# Shaping a nanobody against CcmA

The surface our nanobody covered had two parts: a row of beta strands rich in charged and polar side chains, and a proline-rich loop near the C-terminus. Both belonged to CcmA, a Bacteroidota protein involved in cell shape determination.

Here is the target: MRNSKSKSKSDHSIESQPIDTVIGTDILFKGDIRGESIIRVDGTVEGNLSLSKGIVVGEKAKVTGNLKSDRIIIYGSISGDIECKELNIKSSGTVNGNIQADNVEIEMGGKYNGNLSMQPSPPLHRQKTKKTAESNG

And here is the starting nanobody: QVKLEESGGGLVQAGRSLRLSCAASEHIEDFSAMGWFRQAPGKERESVAVIRFVGDRTSYADSVKGRFTISRDNAKKTLYLQMNSLKPEDTAVYYCAAARNISGDDISWGQGTQVTVSS

Predicted starting complex, target first:
Amino acid sequence: MRNSKSKSKSDHSIESQPIDTVIGTDILFKGDIRGESIIRVDGTVEGNLSLSKGIVVGEKAKVTGNLKSDRIIIYGSISGDIECKELNIKSSGTVNGNIQADNVEIEMGGKYNGNLSMQPSPPLHRQKTKKTAESNG
Amino acid sequence: QVKLEESGGGLVQAGRSLRLSCAASEHIEDFSAMGWFRQAPGKERESVAVIRFVGDRTSYADSVKGRFTISRDNAKKTLYLQMNSLKPEDTAVYYCAAARNISGDDISWGQGTQVTVSS
Repeated sequence: MRNSKSKSKSDHSIESQPIDTVIGTDILFKGDIRGESIIRVDGTVEGNLSLSKGIVVGEKAKVTGNLKSDRIIIYGSISGDIECKELNIKSSGTVNGNIQADNVEIEMGGKYNGNLSMQPSPPLHRQKTKKTAESNG
Repeated sequence: QVKLEESGGGLVQAGRSLRLSCAASEHIEDFSAMGWFRQAPGKERESVAVIRFVGDRTSYADSVKGRFTISRDNAKKTLYLQMNSLKPEDTAVYYCAAARNISGDDISWGQGTQVTVSS
């Protein structure tokens, strides 16, 4: 059992919490990673990351794929969709894709291209009913 | 592309319960959302219950709130709909749906399972 040690400035940031998985800077990982912990990515990932507690994308990291987590901090480059509660795009960060998040911060210098939605409704409930019954049904 | 197969439908008396299952061919936590839809004869397909991976956030149609519960088992790649206190107006074909991304441009549908609630 690991002893929990509080620091004088009790920080609730995912960057101050234990990180269970690190993808190093010279690593190319192809595949999906799933879990309920925090991951830090400093290398290259081609695939989806679904880590419920947190994802930190380091400054030299490149991720191509979708990110799902409660909290996501982006210092590096993302190509794909982001779904989270809290998103922080740092001054060095770049995101290309669609974002669904409750709260978003983009620091001066951070770059974002795509559609951003902070609506509470889930994506699937916006499914349009097929009305055109023309042609070969 | 993901295959979705519903099961658990059938004929049931009002006031009773059913549990629907939707078995997926892929890991369901990879999707942005999954949900249950239904279509009664002569009506348009309507959303019944939706769950999002992020935060396990659920939403329900007003007509089923408090009676239906959506849930999932990631290890079994299965989405469930627990339907309690069934009413005749719940009679419909129930469809499982999965949205791979938040844009909704990649939606997969099951073939549907019939639920019939008799008075």

The structures and outcomes that follow are plausible predictions from a model, and none was verified by experiment. Residues are numbered sequentially along each chain, without an antibody scheme.

At the start, the binder's CDR1 gathered H27, E29 and D30 around target R34. Binder S32, R52, V54 and I102 converged on target E83, while binder F37, V50 and I107 surrounded L124 in the target's loop. We compared each variant with the baseline, meaning the best design up to that point.

## S32P/G55P

With S32P/G55P, predicted binding was far weaker. Binder S32 had hydrogen-bonded to target E83, and binder G55 had grazed target D70 and K85; the variant could not be placed reliably. Proline has no hydroxyl and restricts the backbone, so either substitution could have disturbed its loop.

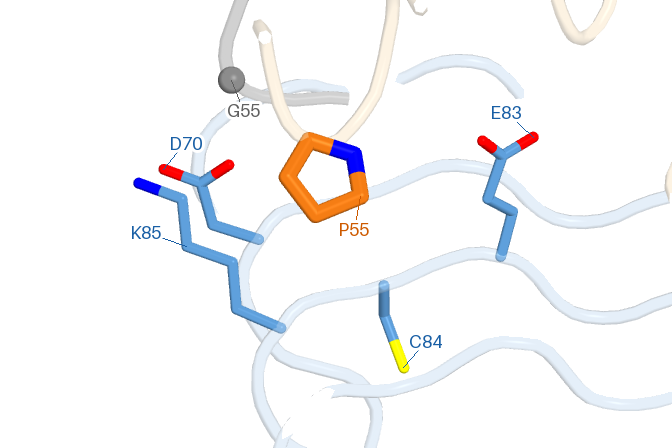
G55P laid onto the earlier pose, with the old residue in gray, the new in orange, and target D70, E83, C84 and K85 in blue. Dashes in these pictures mark polar contacts in a single prediction; the discussion ignores those that don't recur across predictions.

## A33S/I107V

The pair A33S/I107V scored above the starting design. The smaller V107 kept its hold on target L124 and added Q127, while S33 only brushed target P122, P123 and L124. Binder V50 and S59 also reached target H125, and binder A99 met target L124. The target's loop seems to have settled more snugly, and both substitutions were carried forward.

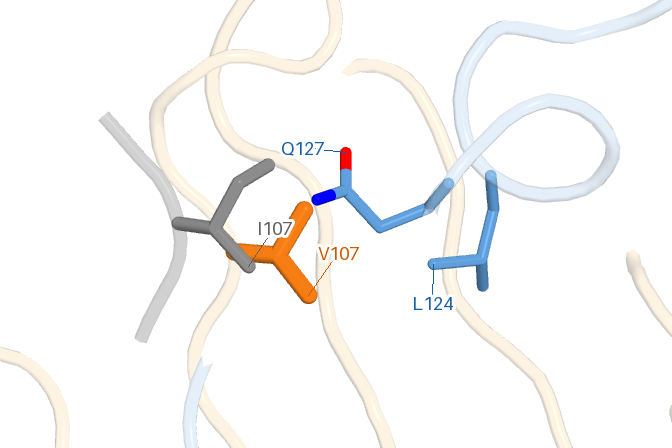
I107V beside target L124 and Q127.

## H27W

H27W was predicted to be neutral. Histidine and tryptophan both lay against target R34, so the larger ring apparently added nothing useful. The baseline kept H27.

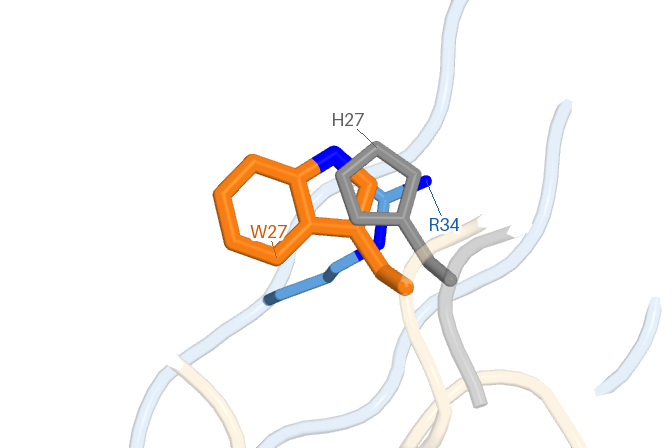
H27W next to target R34.

## D30F

D30F was predicted to strengthen binding. The aspartate had formed a salt bridge with target R34 and a backbone hydrogen bond to target K68, but it also sat near the negative charge of target D32. Phenylalanine instead spread across target D32, I33, R34, N48 and S50.

Why might a ring suit so polar a patch? It probably relieved the repulsion while covering the carbon-rich parts of those side chains. Binder E29 also gained a backbone hydrogen bond to target S50, though binder S59 lost its bond to target H125. F30 joined the baseline.

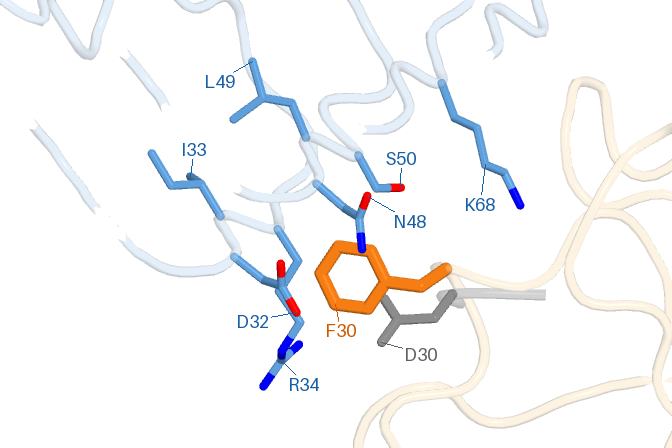
D30F among target D32, I33, R34, N48, S50 and K68.

## E29Y/S33P/G35A/N101D

The modelled interface deteriorated sharply with E29Y/S33P/G35A/N101D. Binder E29 had been salt-bridged to target R34, whereas the other three residues made only glancing contact. Losing that charge pair or distorting CDR1 could have been responsible, but no dependable structure emerged to tell us.

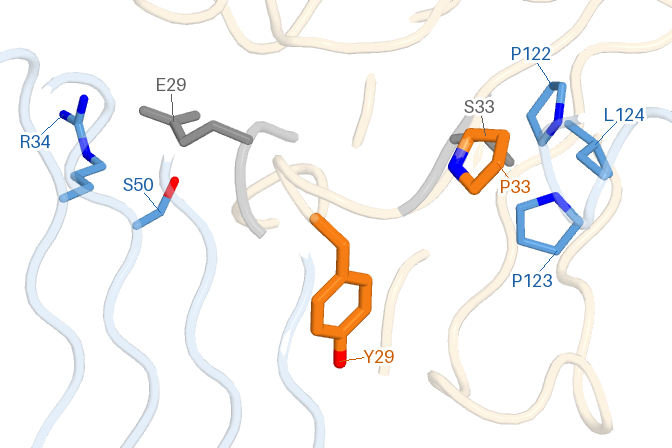
E29Y and S33P laid onto the earlier pose, with target R34, S50, P122, P123 and L124.

## F30D/S32N

F30D/S32N scored below the baseline. N32 kept the hydrogen bond to target E83 and added one to Q100. However, D30 again sat close to target D32, and binder E29 lost its salt bridge to target R34. Given what D30F did alone, its reversal was the likely cost, and the new hydrogen bonds did not make up for it.

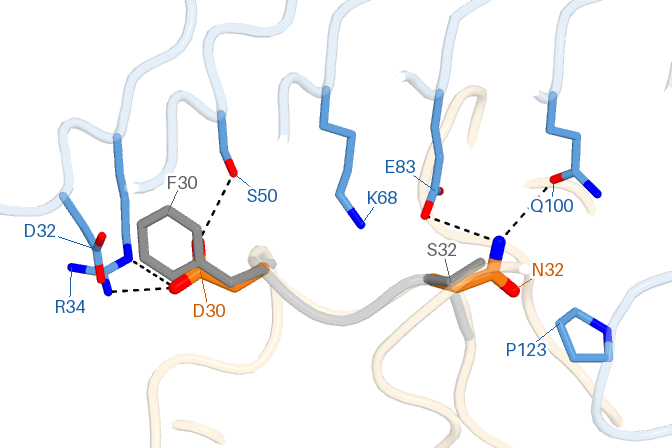
F30D and S32N with target D32, R34, S50, E83 and Q100.

## V54T

On its own, V54T was predicted to be deleterious. Valine had rested against target K68, E83 and C84, and threonine let go of K68. The two side chains are nearly the same shape, so trading a methyl for a hydroxyl probably cost some nonpolar packing in this setting.

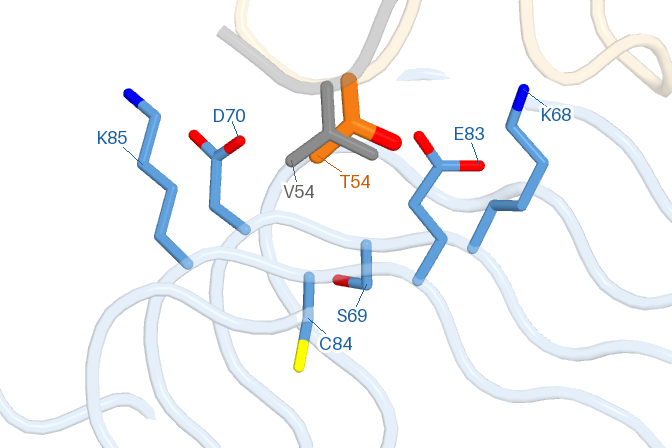
V54T near target K68, E83 and C84.

## F53M/V54T/D56G/R57K

With F53M/V54T/D56G/R57K, the modelled interface improved. Binder positions 53 and 56 had no lasting target contact before or after, and T54 touched only target E83. At position 57, a salt bridge with target D102 gave way to packing against target P120.

Now look farther along the target's loop. Binder S33 gained a hydrogen bond to the backbone of target P123, and target R126 gained packing from binder F37 and a salt bridge from binder E44. A better grip on this loop may have outweighed the cost of threonine, although no single substitution can take the credit. All four entered the baseline.

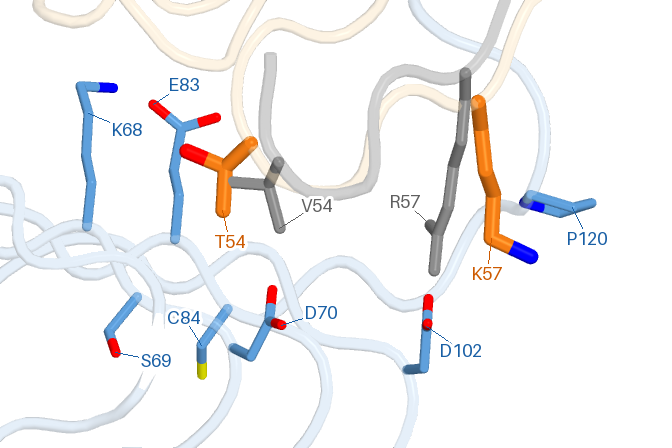
V54T and R57K with target K68, E83, C84, D102 and P120.

## R52A

Predicted binding was weaker with R52A. In this baseline, the arginine lay against target Q100 and P122 and hydrogen-bonded to the backbone of target Q119, P120 and S121. Alanine scarcely reached P122, the binder moved, and the recently gained contacts with target P123 and R126 disappeared. The long hydrogen-bond donor had probably been pinning the loop in place.

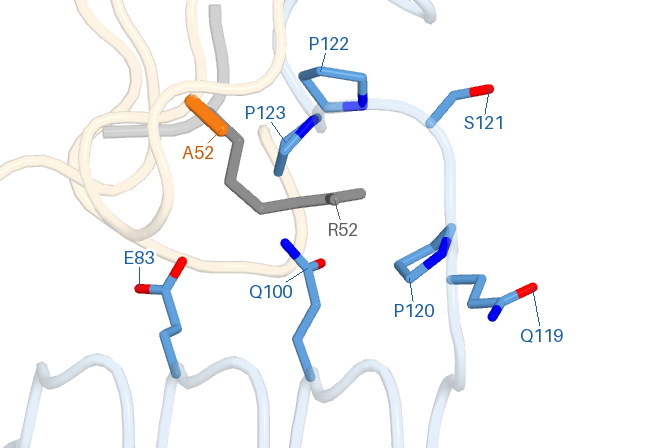
R52A with target Q100, Q119, P120, S121 and P122.

## H27Y/F30K

H27Y/F30K scored far below the baseline. Y27 preserved histidine's hydrogen bond and packing with target R34. K30, however, gave up the ring's contacts with target D32, R34, N48 and S50, making just a backbone hydrogen bond to target K68 as the binder shifted. That pointed to position 30, where a positive charge seemed a poor replacement for a flat ring.

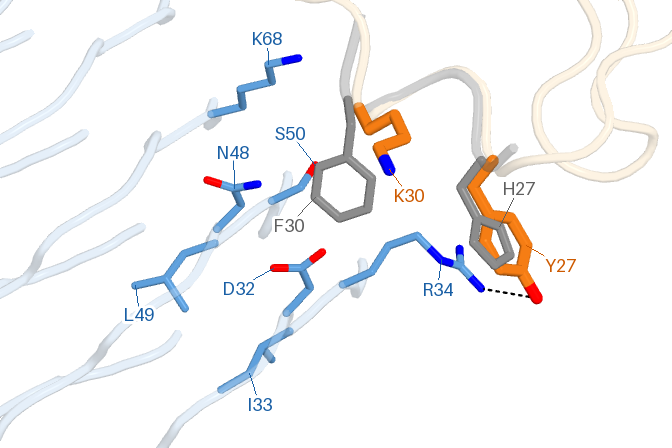
H27Y and F30K around target D32, R34, N48, S50 and K68.

## I51Y/T58S/I102M/G104F

I51Y/T58S/I102M/G104F was predicted to weaken binding greatly. Binder I51 and T58 had only skimmed target P122, but binder I102 had nestled among target D81, E83, N98, I99 and Q100, and binder G104 had paired backbone to backbone with target H125. The variant's placement was uncertain, so we could only suspect that the CDR3 substitutions spoiled this close fit.

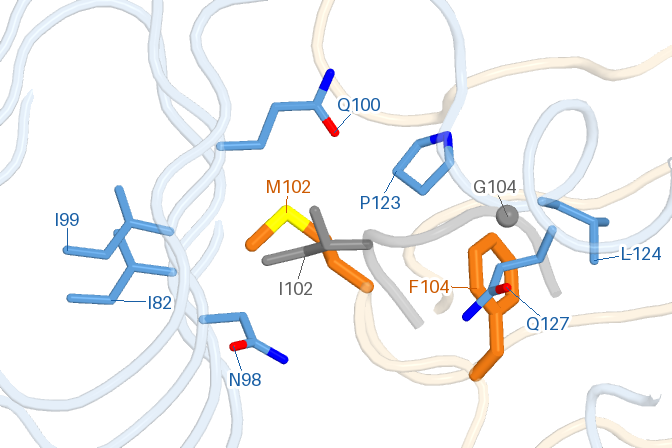
I102M and G104F with target N98, I99, Q100, P123 and L124.

## S33Y/D105Y

The modelled interface deteriorated with S33Y/D105Y. Y33 leaned on target P122 and P123 but lacked serine's hydrogen bond to the P123 backbone, and Y105 lost aspartate's contact with target Q127. The binder repositioned, separating its F37 from target L124 and R126. Perhaps the rings were too bulky for the loop's previous arrangement.

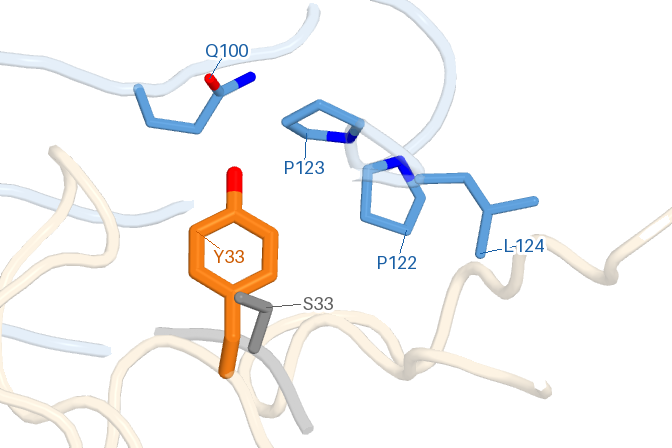
S33Y beside target Q100, P122, P123 and L124.

## F30D/T54F/K57R/D105E

Predicted binding was much weaker for F30D/T54F/K57R/D105E. F54 covered target K68, S69, E83 and C84, and R57 stayed on target P120, but E105 lost touch with target Q127. D30 formed a salt bridge with target R34 at the price of approaching target D32, while the bridges from binder E29 and E44 vanished. Broader packing at position 54 evidently could not offset the rest.

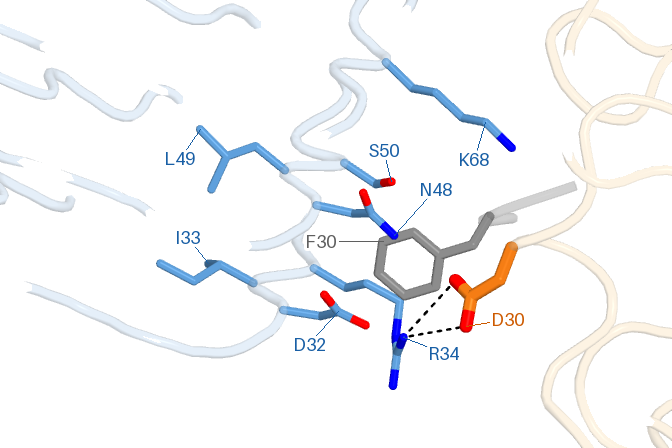
F30D facing target D32, R34, N48 and S50.

## E29Q/F30Y/T58D/S59D

E29Q/F30Y/T58D/S59D was predicted to be strongly deleterious. Neutral Q29 could not keep the salt bridge to target R34, and Y30 retained target R34 and S50 but lost D32 and N48. D58 made no persistent contact, while D59 stayed on target P122 and added a hydrogen bond to H125. The binder shifted and its H27 left target R34, so a loosened CDR1 was a plausible cause.

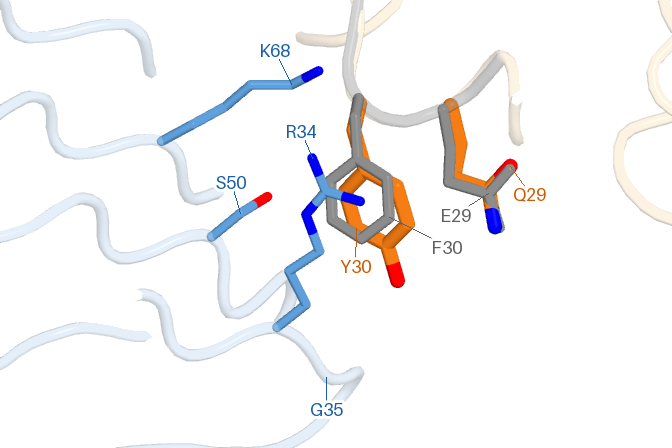
E29Q and F30Y with target R34, G35, S50 and K68, the old binder laid onto the new pose.

## F30Y/S103G

F30Y/S103G scored far below the baseline, and no trustworthy binding arrangement was found. Tyrosine's hydroxyl may have fitted poorly where F30 had sat. Binder S103 had bonded to target H125 through its backbone, which glycine could also do, though with more flexibility. We could not separate the two effects.

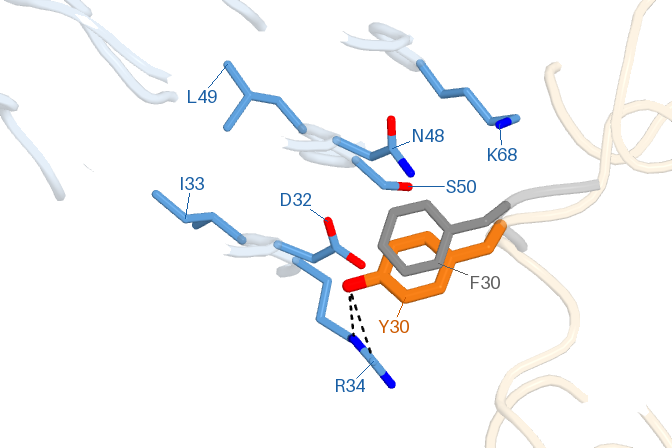
F30Y with target D32, R34, N48 and S50.

## F30L/S32T

With F30L/S32T, predicted binding was far weaker, and the binder's position was left unresolved. Leucine is hydrophobic but lacks the flat face that had covered target D32, R34, N48 and S50. Threonine keeps a hydroxyl, but its extra methyl might have crowded the hydrogen bond to target E83.

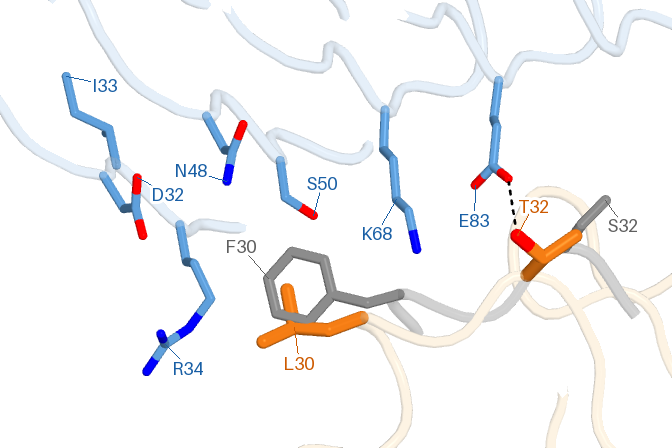
F30L and S32T near target D32, R34, N48, S50 and E83.

## F30A/A97L

The modelled interface deteriorated severely with F30A/A97L. A30 lost the ring's packing and merely grazed target K68, while position 97 lost its faint contact with target L124. As the binder moved, its E29 parted from target R34 and its S33 stopped bonding to target P123. The ring may therefore have steadied its CDR1 neighbours, although L97 could also have contributed.

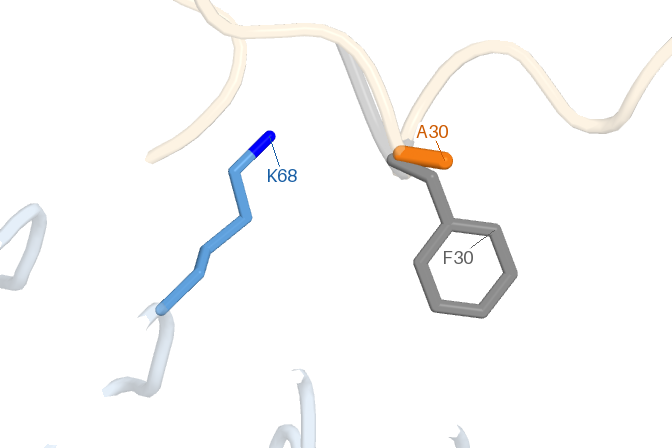
F30A and target K68, with the old binder laid onto the new pose.

## K57R/I102A/G104N/S108D

K57R/I102A/G104N/S108D was predicted to weaken binding substantially. Of isoleucine's broad footprint on the strands, A102 kept only target Q100. N104 exchanged the backbone pairing with target H125 for hydrogen bonds to the backbone of target P122 and P123. R57 left target P120 for a salt bridge with target D102, and position 108 remained out of contact. The binder shifted, and the new polar links apparently did not repay the lost packing.

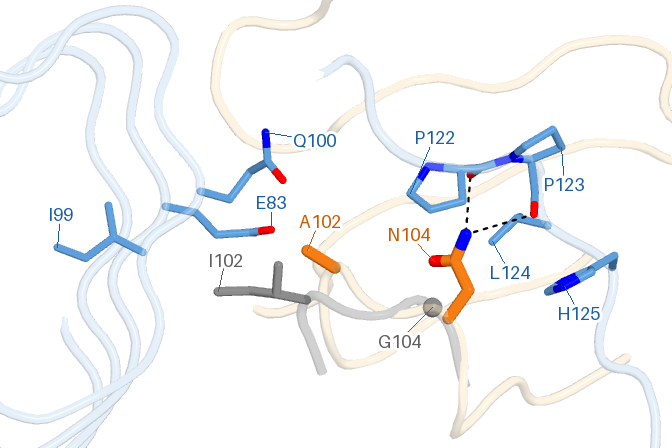
I102A and G104N with target E83, Q100, P122, P123 and H125.

## The overall best: D30F/A33S/F53M/V54T/D56G/R57K/I107V

That left us with this design, which scored far above the start and had a confidently modelled interface: QVKLEESGGGLVQAGRSLRLSCAASEHIEFFSSMGWFRQAPGKERESVAVIRMTGGKTSYADSVKGRFTISRDNAKKTLYLQMNSLKPEDTAVYYCAAARNISGDDVSWGQGTQVTVSS

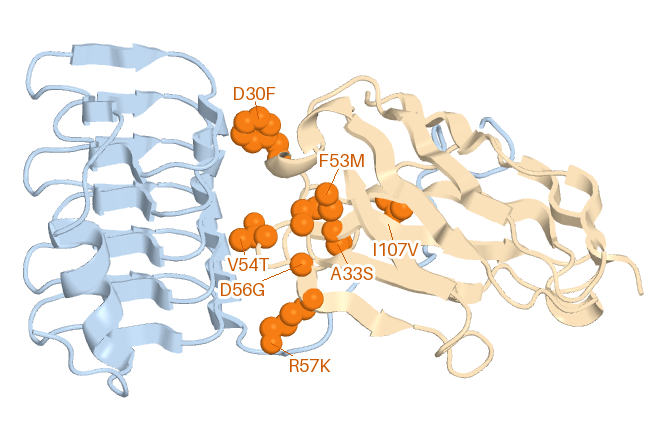
The whole final complex, with the target in pale blue, the binder in pale orange and side chains that differ from the start as orange spheres.

So what did this target want from a binder? On the strands, the predictions favored phenylalanine at binder position 30, the only substitution to prove beneficial in the model on its own. Beside it, target R34 was held by an acid at binder position 29 and a ring at 27, where histidine and tryptophan served equally. Around target E83, the favored binder offered a small hydroxyl at 32 and a branched hydrophobe at 102, though neither position was varied alone.

Along the target's loop, the predictions favored arginine at binder position 52 to hydrogen-bond with the backbone, accompanied by the small S33 and G104. Binder F37, V50 and V107 gave target L124 a hydrophobic seat, and binder E44 paired with target R126.

The predictions argued against an acid near target D32, against shortening binder R52, and against V54T without its CDR2 companions. Variants that put prolines into the binder's loops also fared poorly, as did every combination that replaced F30 or I102, even when it gained hydrogen bonds elsewhere.